Editing a nanobody against a SoxY domain protein

The target is an Ig-like SoxY domain-containing protein, and the sequence used may be just one domain of it. The site is a face of beta strands with adjoining loops, and the binder is a 126-residue nanobody.

Target sequence: MQTRRQNMKQTVALVGALASTGLLPLPARAFNKKAFEAKSVLDAAKAFGGDTLVESKEVTIQGPDIAENGAVVPLGAATTAAGVKHMLILVEKNPNVLVAMFNVSDAVVPNFATRAKMGQSSDVYALAVMNDGRALFAKKEVKVTLGGCGG

Starting nanobody: QVQLVESGGGLVQAGGSLRLSCAASGNISDFNNVGWYRQTPGSQRELVATIIIDKTYSAGNTNYVDSVKGRFTISGDNAKNTVYLQMSSLKPEDTAVYYCNLADVLDPGSQQYNYWGQGTQVTVSS

This is the structural model for those sequences.
């Protein structure tokens, strides 16, 4: 019996103007560069159209309570909210808070994960940036034992 | 090319236990995030529990929705590429089709693939 395909792709990369030769002006690259240089959670959210932060149980942030290796901290994010255009994972006390951004294109939003470098204990955030301009979030503290400095 | 097969669903009386399995086959990286979701007819799919599998990191990263905390336990067996959901103290409200989602992270911060299983029915009779 033939079963339906269950494979869904999630792509983080900027797609850009494929039809327009793939060479985009600096503004498109500068937008993503500014987002990855943001120094606060709100500034990172605003870079993706999230003007208002709203704490919500519809968003989940995963991470260890204590990270034994701050150089490689596994973090995850999930949401069941509808109308999500981006998922973000952030570390508040990093010099640049944004660790990962995922474009959301499917009606059922899947799980996301990344590895973060954390030089110190910090709140970590998952944000669901909504089509309506809200950024729904969850946060938790991750405590870092010393010894994660390597790169 | 990754396939997920859920198993372990069935009919059980209230207060009983079931263990669901999500077995992954194909080429899976060392880093993935696996979630159990459930759905009743006419409702949106709801998150139940998640676990980050990072084969280079020993501490488990699990999360549970409030309605299952203390009753359900998610765990992984990296050697078998299998994630389990141990369900205890089952209630009629836990009746649903349970789906596994695997986020296979190829390049952290840039690319992952997400896979869904076909689901396994859990029915809890009163």
């Amino acid at each position: 019996m033939q079963t339906r395909r269950q494979n869904m792709k999630q792509t983080v990369a900027l797609v850009g103007a494929l039809a327009s030769t793939g060479l985009l002006p600096l503004p498109a690259r500068a937008f993503n560069k500014k987002a990855f240089e943001a120094k606060s959670v709100l500034d990172a959210a605003k870079a993706f159209g999230g003007d208002t932060l709203v704490e919500s149980k519809e968003v989940t942030i995963q991470g260890p309570d204590i990270a034994e290796n701050g150089a490689v901290v596994p973090l995850g994010a999930a949401t069941t909210a509808a109308g999500v255009k981006h998922m973000l994972i952030l570390v508040e006390k990093n010099p640049n808070v944004l660790v990962a951004m995922f474009n959301v294109s499917d009606a059922v939003v899947p799980n996301f994960a990344t590895r973060a470098k954390m030089g110190q204990s910090s709140d970590v955030y998952a944000l669901a940036v909504m089509n309506d301009g809200r950024a729904l979030f969850a946060k938790k503290e991750v405590k870092v034992t010393l010894g994660g400095c390597g790169g | 090319q990754v396939q997920l097969v859920e198993s372990g669903g069935g009919l059980v009386q209230a207060g009983g236990s079931l263990r669901l399995s999500c077995a992954a086959s194909g080429n899976i990286s060392d880093f993935n995030n696996v979630g159990w979701y459930r759905q009743t007819p006419g409702s949106q799919r709801e998150l139940v529990a998640t676990i980050i599998i990072d084969k280079t990191y020993s501490a488990g990263n699990t999360n549970y929705v409030d309605s299952v905390k203390g009753r359900f336990t998610i765990s992984g067996d990296n050697a078998k590429n299998t994630v389990y959901l141990q369900m205890s103290s089952l209630k009629p409200e836990d009746t649903a089709v349970y789906y596994c989602n695997l986020a296979d992270v190829l390049d952290p911060g840039s690319q992952q693939y997400n896979y869904w299983g076909q689901g396994t029915q859990v029915t809890v009779s009163s």

Numbering is sequential along each chain, with no antibody scheme applied. At the start, CDR1 and CDR2 lie over the target's Gln62, Pro74 and Arg115, while CDR3 follows the target from Pro110 to Thr114. Every structure here is computed, as is every gain, loss or tie; nothing is measured. Each round edits the running best, and edited positions are always the binder's.

Round 1 is Ile52→Phe in CDR2, where the isoleucine rests against the target's Gln62, Pro74 and Leu75. The change seems to hurt predicted binding badly. The variant has no reliable pose, so there are no new contacts to read. A rigid aromatic ring is probably too bulky for this spot.

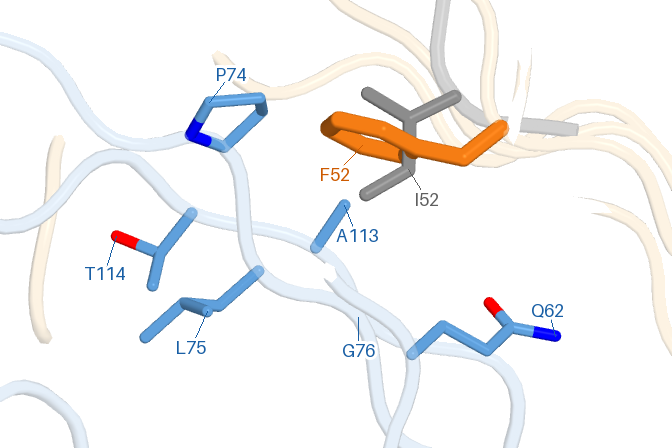
Ile52→Phe near the target's Gln62, Pro74 and Leu75, with the old side chain gray, the new one orange and target residues blue. Each close-up shows one of several predicted models, with close polar atoms joined by dashes; only those that persist from model to model count as bonds in the text.

Round 2 is Asp30→Ser + Phe31→Thr in CDR1. The aspartate only grazes the target's Arg115, while the phenylalanine covers its Pro74, Ala113, Thr114 and Arg115. Following these edits, the binder is predicted to bind more weakly. Both new hydroxyls hydrogen-bond to Arg115 and the threonine still touches Pro74, but the pose shifts and position 31 leaves Ala113 and Thr114. In this background, the new bonds may not repay the lost packing.

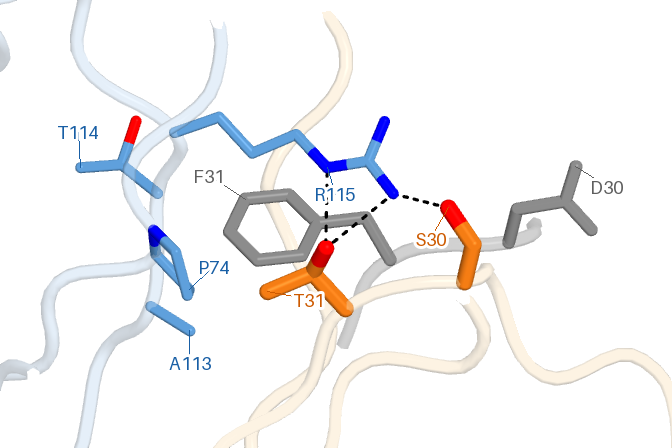
Asp30→Ser + Phe31→Thr beside the target's Pro74, Ala113, Thr114 and Arg115.

For round 3, let's talk about Ile52→Leu + Gln111→Ile. Ile52 sits on the target's Gln62, Pro74 and Leu75, and the CDR3 glutamine brushes its Val12. The pair helps predicted binding and becomes the running best. Leucine keeps the same partners, and the new isoleucine makes no lasting contact. The pose adjusts, bringing the binder's Thr50 against the target's Gln62 and adding a backbone hydrogen bond from binder Asn33 to target Asn111. Leucine's different branching may seat CDR2 better, though neither edit is tested alone.

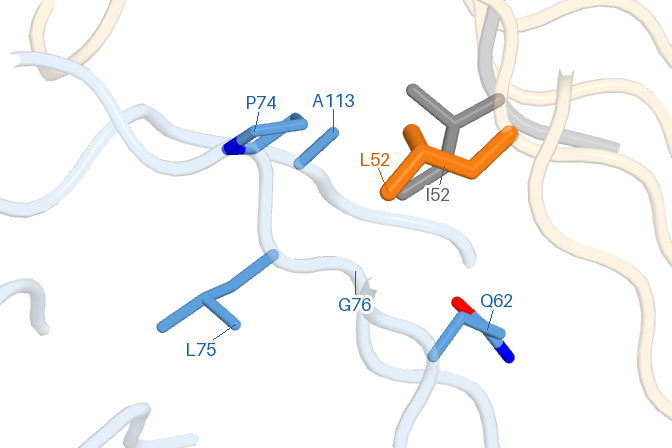
Ile52→Leu among the target's Gln62, Pro74, Leu75 and Gly76.

Round 4 is Ser58→Tyr, at a CDR2 serine that hardly reaches the target's Glu68. Scored against the running best, its predicted binding is judged about equivalent, and serine stays. The tyrosine finds no steady partner, although the neighboring binder Tyr57 moves from the target's Pro74 to Arg115. Position 58 probably lies too far out for a ring to be useful.

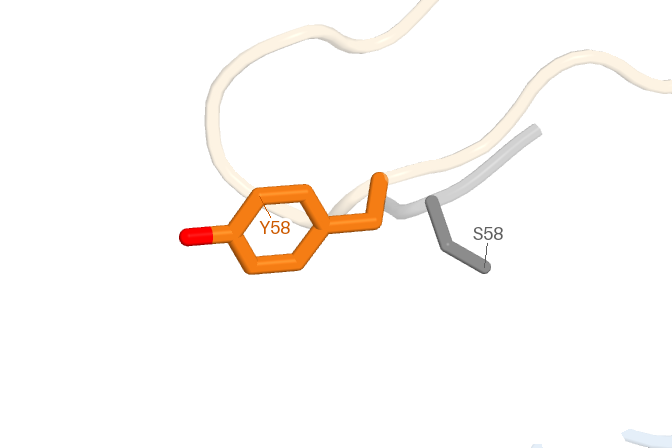
Ser58→Tyr with the old binder laid onto the new pose and no target residue close enough to draw.

Round 5 is Asn33→Ala + Ala103→Val. The CDR1 asparagine hydrogen-bonds to the target's Gln62, Asn111 and Phe112 backbone, and the CDR3 alanine touches that same Asn111. The variant's computed affinity comes out far behind. Valine keeps the Asn111 contact, but Ala33 holds nothing, and the binder's Gln112 loses its hold on the target's Asn111 and Phe112. Removing an amide that links separate target segments is the likelier cause, though valine could also crowd the site.

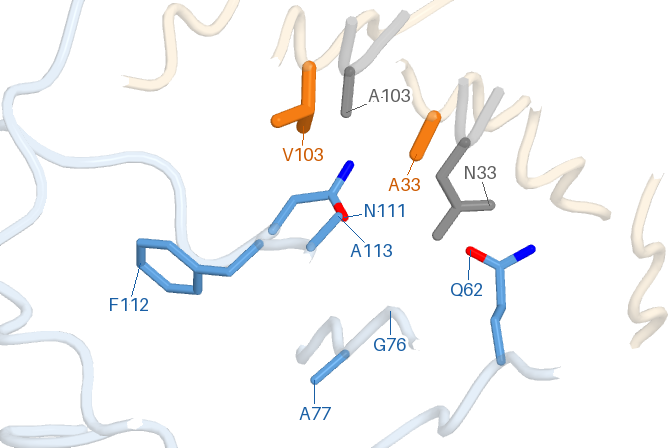
Asn33→Ala + Ala103→Val facing the target's Gln62, Asn111, Phe112 and Ala113.

Round 6 is Asp30→Ser alone; in the running best, this aspartate has no stable target contact. The change seems to do essentially nothing to predicted binding and is not kept. Serine just skims the target's Arg115, suggesting that this peripheral position contributes little by itself.

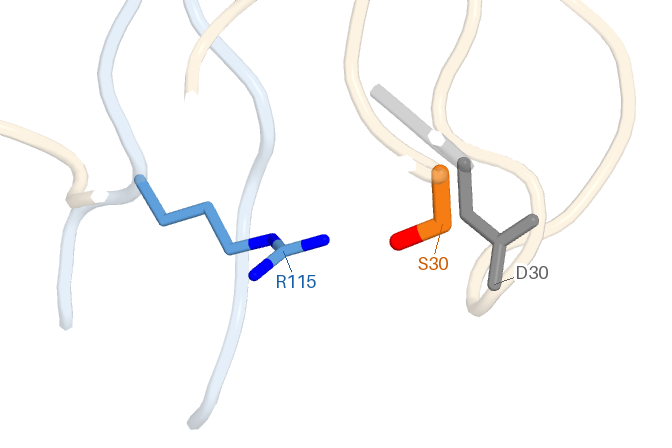
Asp30→Ser next to the target's Arg115.

Round 7 is Phe31→Glu + Tyr57→His. Both old rings lean on the target's Pro74, and Phe31 also spans its Ala113 to Arg115. With these edits, the binder is expected to bind more weakly. Glutamate forms a salt bridge with Arg115, but the binder's Asp54 loses its own, and histidine makes no steady contact. The variant apparently just trades salt bridges while taking both rings off the proline.

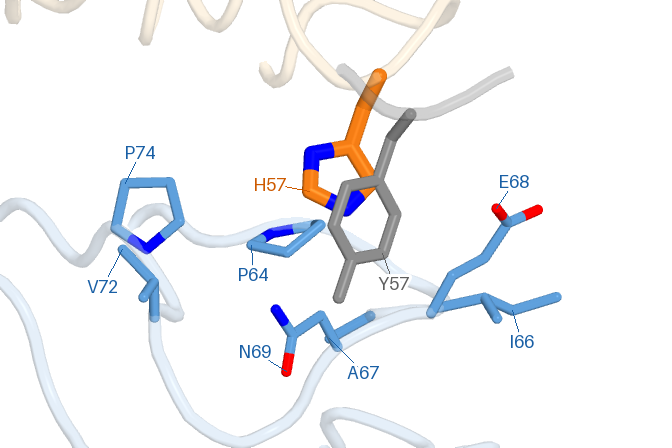
Tyr57→His near the target's Pro64, Ala67 and Pro74.

In round 8, consider Asn33→Asp + Asp54→Tyr. Asn33 bonds to the target's Gln62, Asn111 and Phe112, while Asp54 in CDR2 touches its Pro74 and pairs with Arg115. This does heavy damage to predicted binding, and no trustworthy pose emerges. Aspartate cannot donate side-chain hydrogen bonds as asparagine does, and tyrosine replaces a charge with bulk. Either could be responsible.

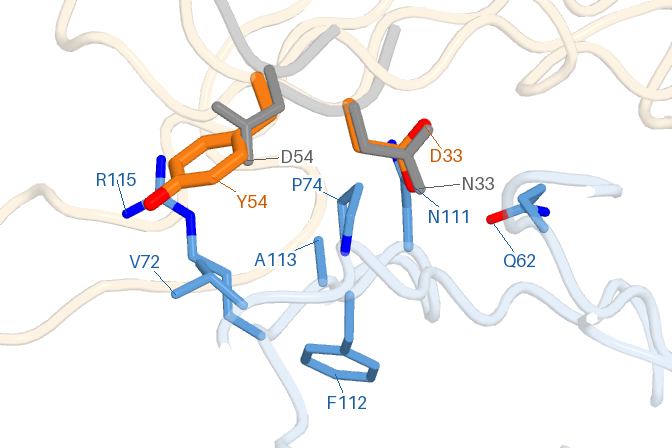
Asn33→Asp + Asp54→Tyr laid onto the earlier design's pose, near the target's Gln62, Pro74, Asn111 and Arg115.

Round 9 is Asp30→Ser + Ser110→Lys. The aspartate has no steady partner, and the CDR3 serine grazes the target's Leu23. Predicted binding is judged better, making this the running best. Ser30 brushes the target's Arg115, lysine skims its Ala13 and Val15, and the binder's Pro108 settles against target Thr114. Since Asp30→Ser alone was neutral, the gain presumably needs the lysine, but such light contacts don't explain it.

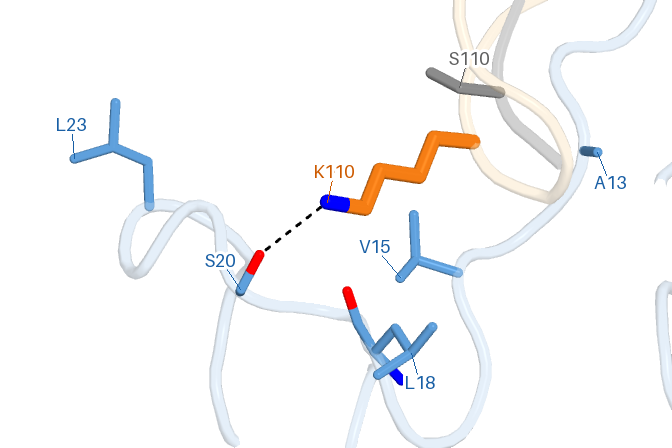
Ser110→Lys near the target's Ala13, Val15 and Leu23.

Round 10 is Phe31→Thr alone, replacing the ring that covers the target's Pro74 and Ala113 to Arg115. Its computed affinity comes out ahead, so it becomes the running best. Threonine touches Pro74 and Arg115 and hydrogen-bonds to the arginine. The pose shifts: the binder's Asp54 and Thr56 lose their bonds to Arg115, but its framework Tyr37 now meets the target's Pro110 and bonds to the backbone of Val109 and Asn111. The smaller side chain may let the framework settle closer. Ser30 with Thr31 lost in round 2, so the benefit seems to depend on the other edits acquired since.

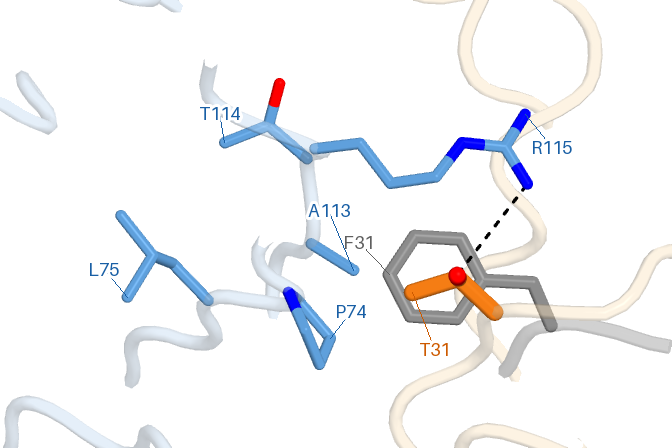
Phe31→Thr beside the target's Pro74, Ala113, Thr114 and Arg115.

Round 11 is Pro108→Met + Tyr115→Phe in CDR3. The proline lies against the target's Arg115 and the tyrosine against its Lys9. The change seems to hurt modelled binding severely. Methionine scarcely reaches the arginine, phenylalanine has no lasting contact, and the binder's Asn101 loses backbone hydrogen bonds with target Asn111. Proline's stiffness may shape the loop, or the tyrosine hydroxyl may matter; this pair can't separate them.

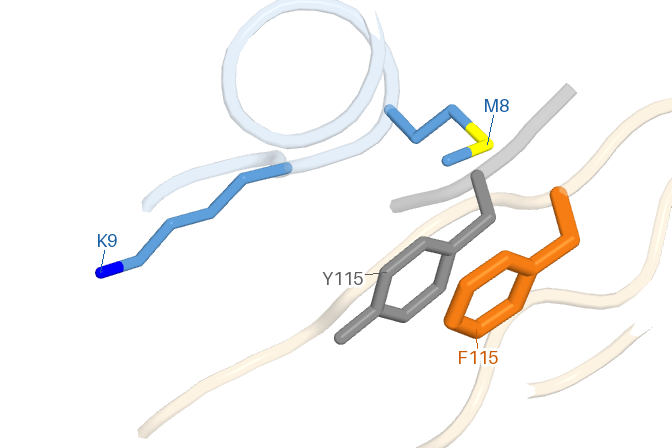
Tyr115→Phe near the target's Met8 and Lys9.

Round 12 is Asn101→Phe. This CDR3 asparagine touches the target's Pro110 and hydrogen-bonds to both the side chain and backbone of its Asn111. Following the edit, the binder is predicted to bind far more weakly. Phenylalanine makes no steady contact, and the shifted pose pulls the binder's Thr31 off the target's Pro74 and Arg115. A ring cannot replace the amide's hydrogen bonds and probably doesn't fit.

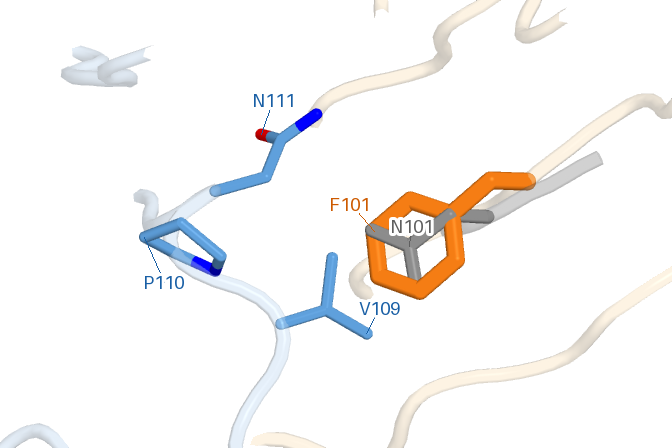
Asn101→Phe facing the target's Val109, Pro110 and Asn111.

For round 13, take Tyr57→Gly, where the CDR2 ring now spreads over the target's Pro64, Ala67 and Pro74. It sharply hurts predicted binding. Glycine contacts none of them, the pose moves, and the binder's distant Tyr37 loses its bonds to the target backbone. The ring likely both covers a nonpolar patch and steadies the whole binder.

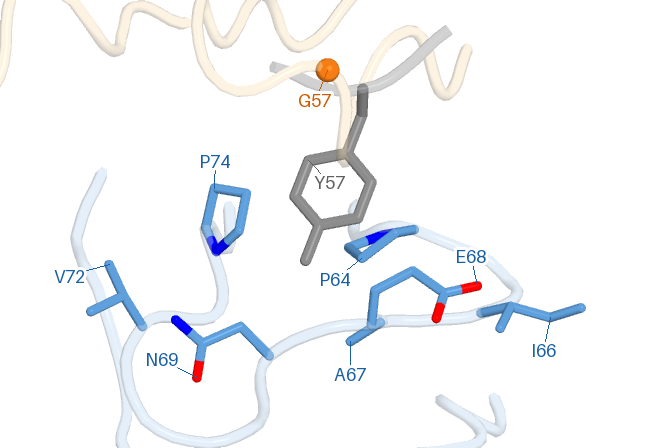
Tyr57→Gly by the target's Pro64, Ala67 and Pro74.

Round 14 is Tyr57→Glu + Ala103→His. The tyrosine covers the target's Pro64, Ala67 and Pro74, and the alanine tucks against its Asn111 and Phe112. Predicted binding is judged much worse than the running best's. Glutamate retains only Pro74. Histidine keeps alanine's partners and adds a hydrogen bond to the target's Ala113 backbone, yet the binder's Tyr37 again loses its backbone bonds. A charge probably suits the nonpolar patch poorly, and histidine's own effect is unresolved.

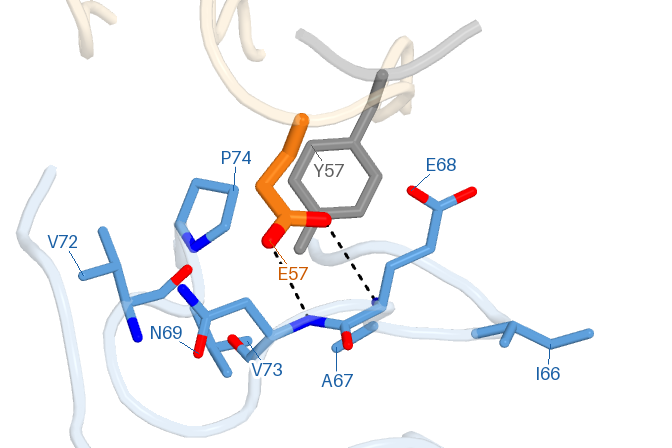
Tyr57→Glu near the target's Ala67, Glu68 and Pro74.

Round 15 is Val34→His, at a CDR1 valine in only glancing contact with the target's Asn111. The computed affinity comes out far behind. Histidine touches just as lightly, but the binder's Tyr37 and Asn101 both come away from target Pro110. Valine probably supports the nanobody's own structure here, so a larger polar ring could disturb the residues that do the binding.

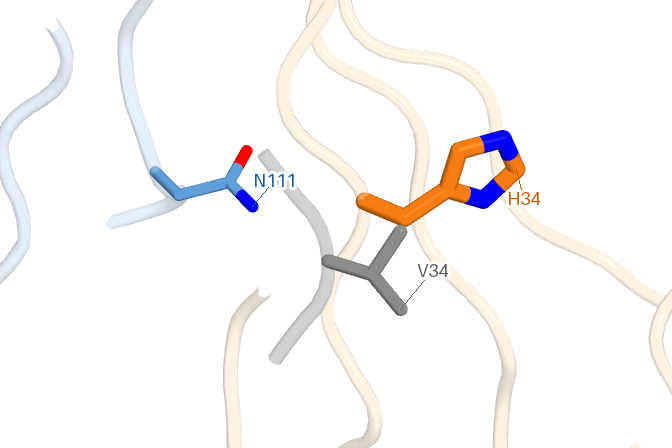
Val34→His near the target's Asn111.

Round 16 is Tyr113→Gly, at a CDR3 tyrosine resting on the target's Lys9. The change seems to hurt predicted binding greatly. Glycine has no stable contact, the pose shifts, and the binder's Tyr37 releases the target's Val109 to Asn111. Beyond the lost lysine contact, glycine's flexibility may loosen CDR3.

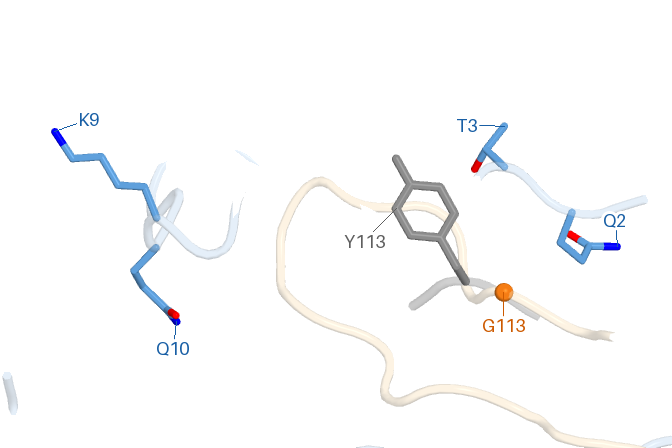
Tyr113→Gly near the target's Lys9 and Gln10.

The overall best is the round 10 design, carrying Asp30→Ser + Phe31→Thr + Ile52→Leu + Ser110→Lys + Gln111→Ile. It is predicted to bind far better than the start, with a confidently modelled interface.

Final nanobody: QVQLVESGGGLVQAGGSLRLSCAASGNISSTNNVGWYRQTPGSQRELVATILIDKTYSAGNTNYVDSVKGRFTISGDNAKNTVYLQMSSLKPEDTAVYYCNLADVLDPGKIQYNYWGQGTQVTVSS

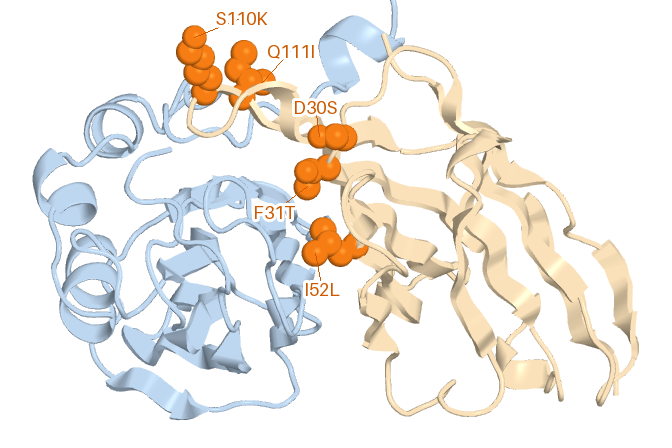
The whole final complex, with the target pale blue, the binder pale orange and side chains that differ from the start as orange spheres.

The predictions favor a binder that meets the target's Val109 to Phe112 stretch with neutral hydrogen-bonding groups: Asn33, Asn101 and framework Tyr37, with Asn33 also reaching target Gln62. The region around the target's Pro74 favors an aliphatic side chain such as leucine at binder position 52, and tyrosine at 57 extending to target Pro64 and Ala67. At the target's Arg115, the binder's small hydroxyl-bearing Ser30 and Thr31 are favored, but only alongside the other retained edits.

The predictions also favor keeping the binder's Val34 and Tyr113 and, on evidence from paired edits only, Ala103, Pro108 and Tyr115. They argue against rings at binder positions 34, 52 and 101, glycine at 57 or 113, and giving up packing for a single new salt bridge or hydrogen bond.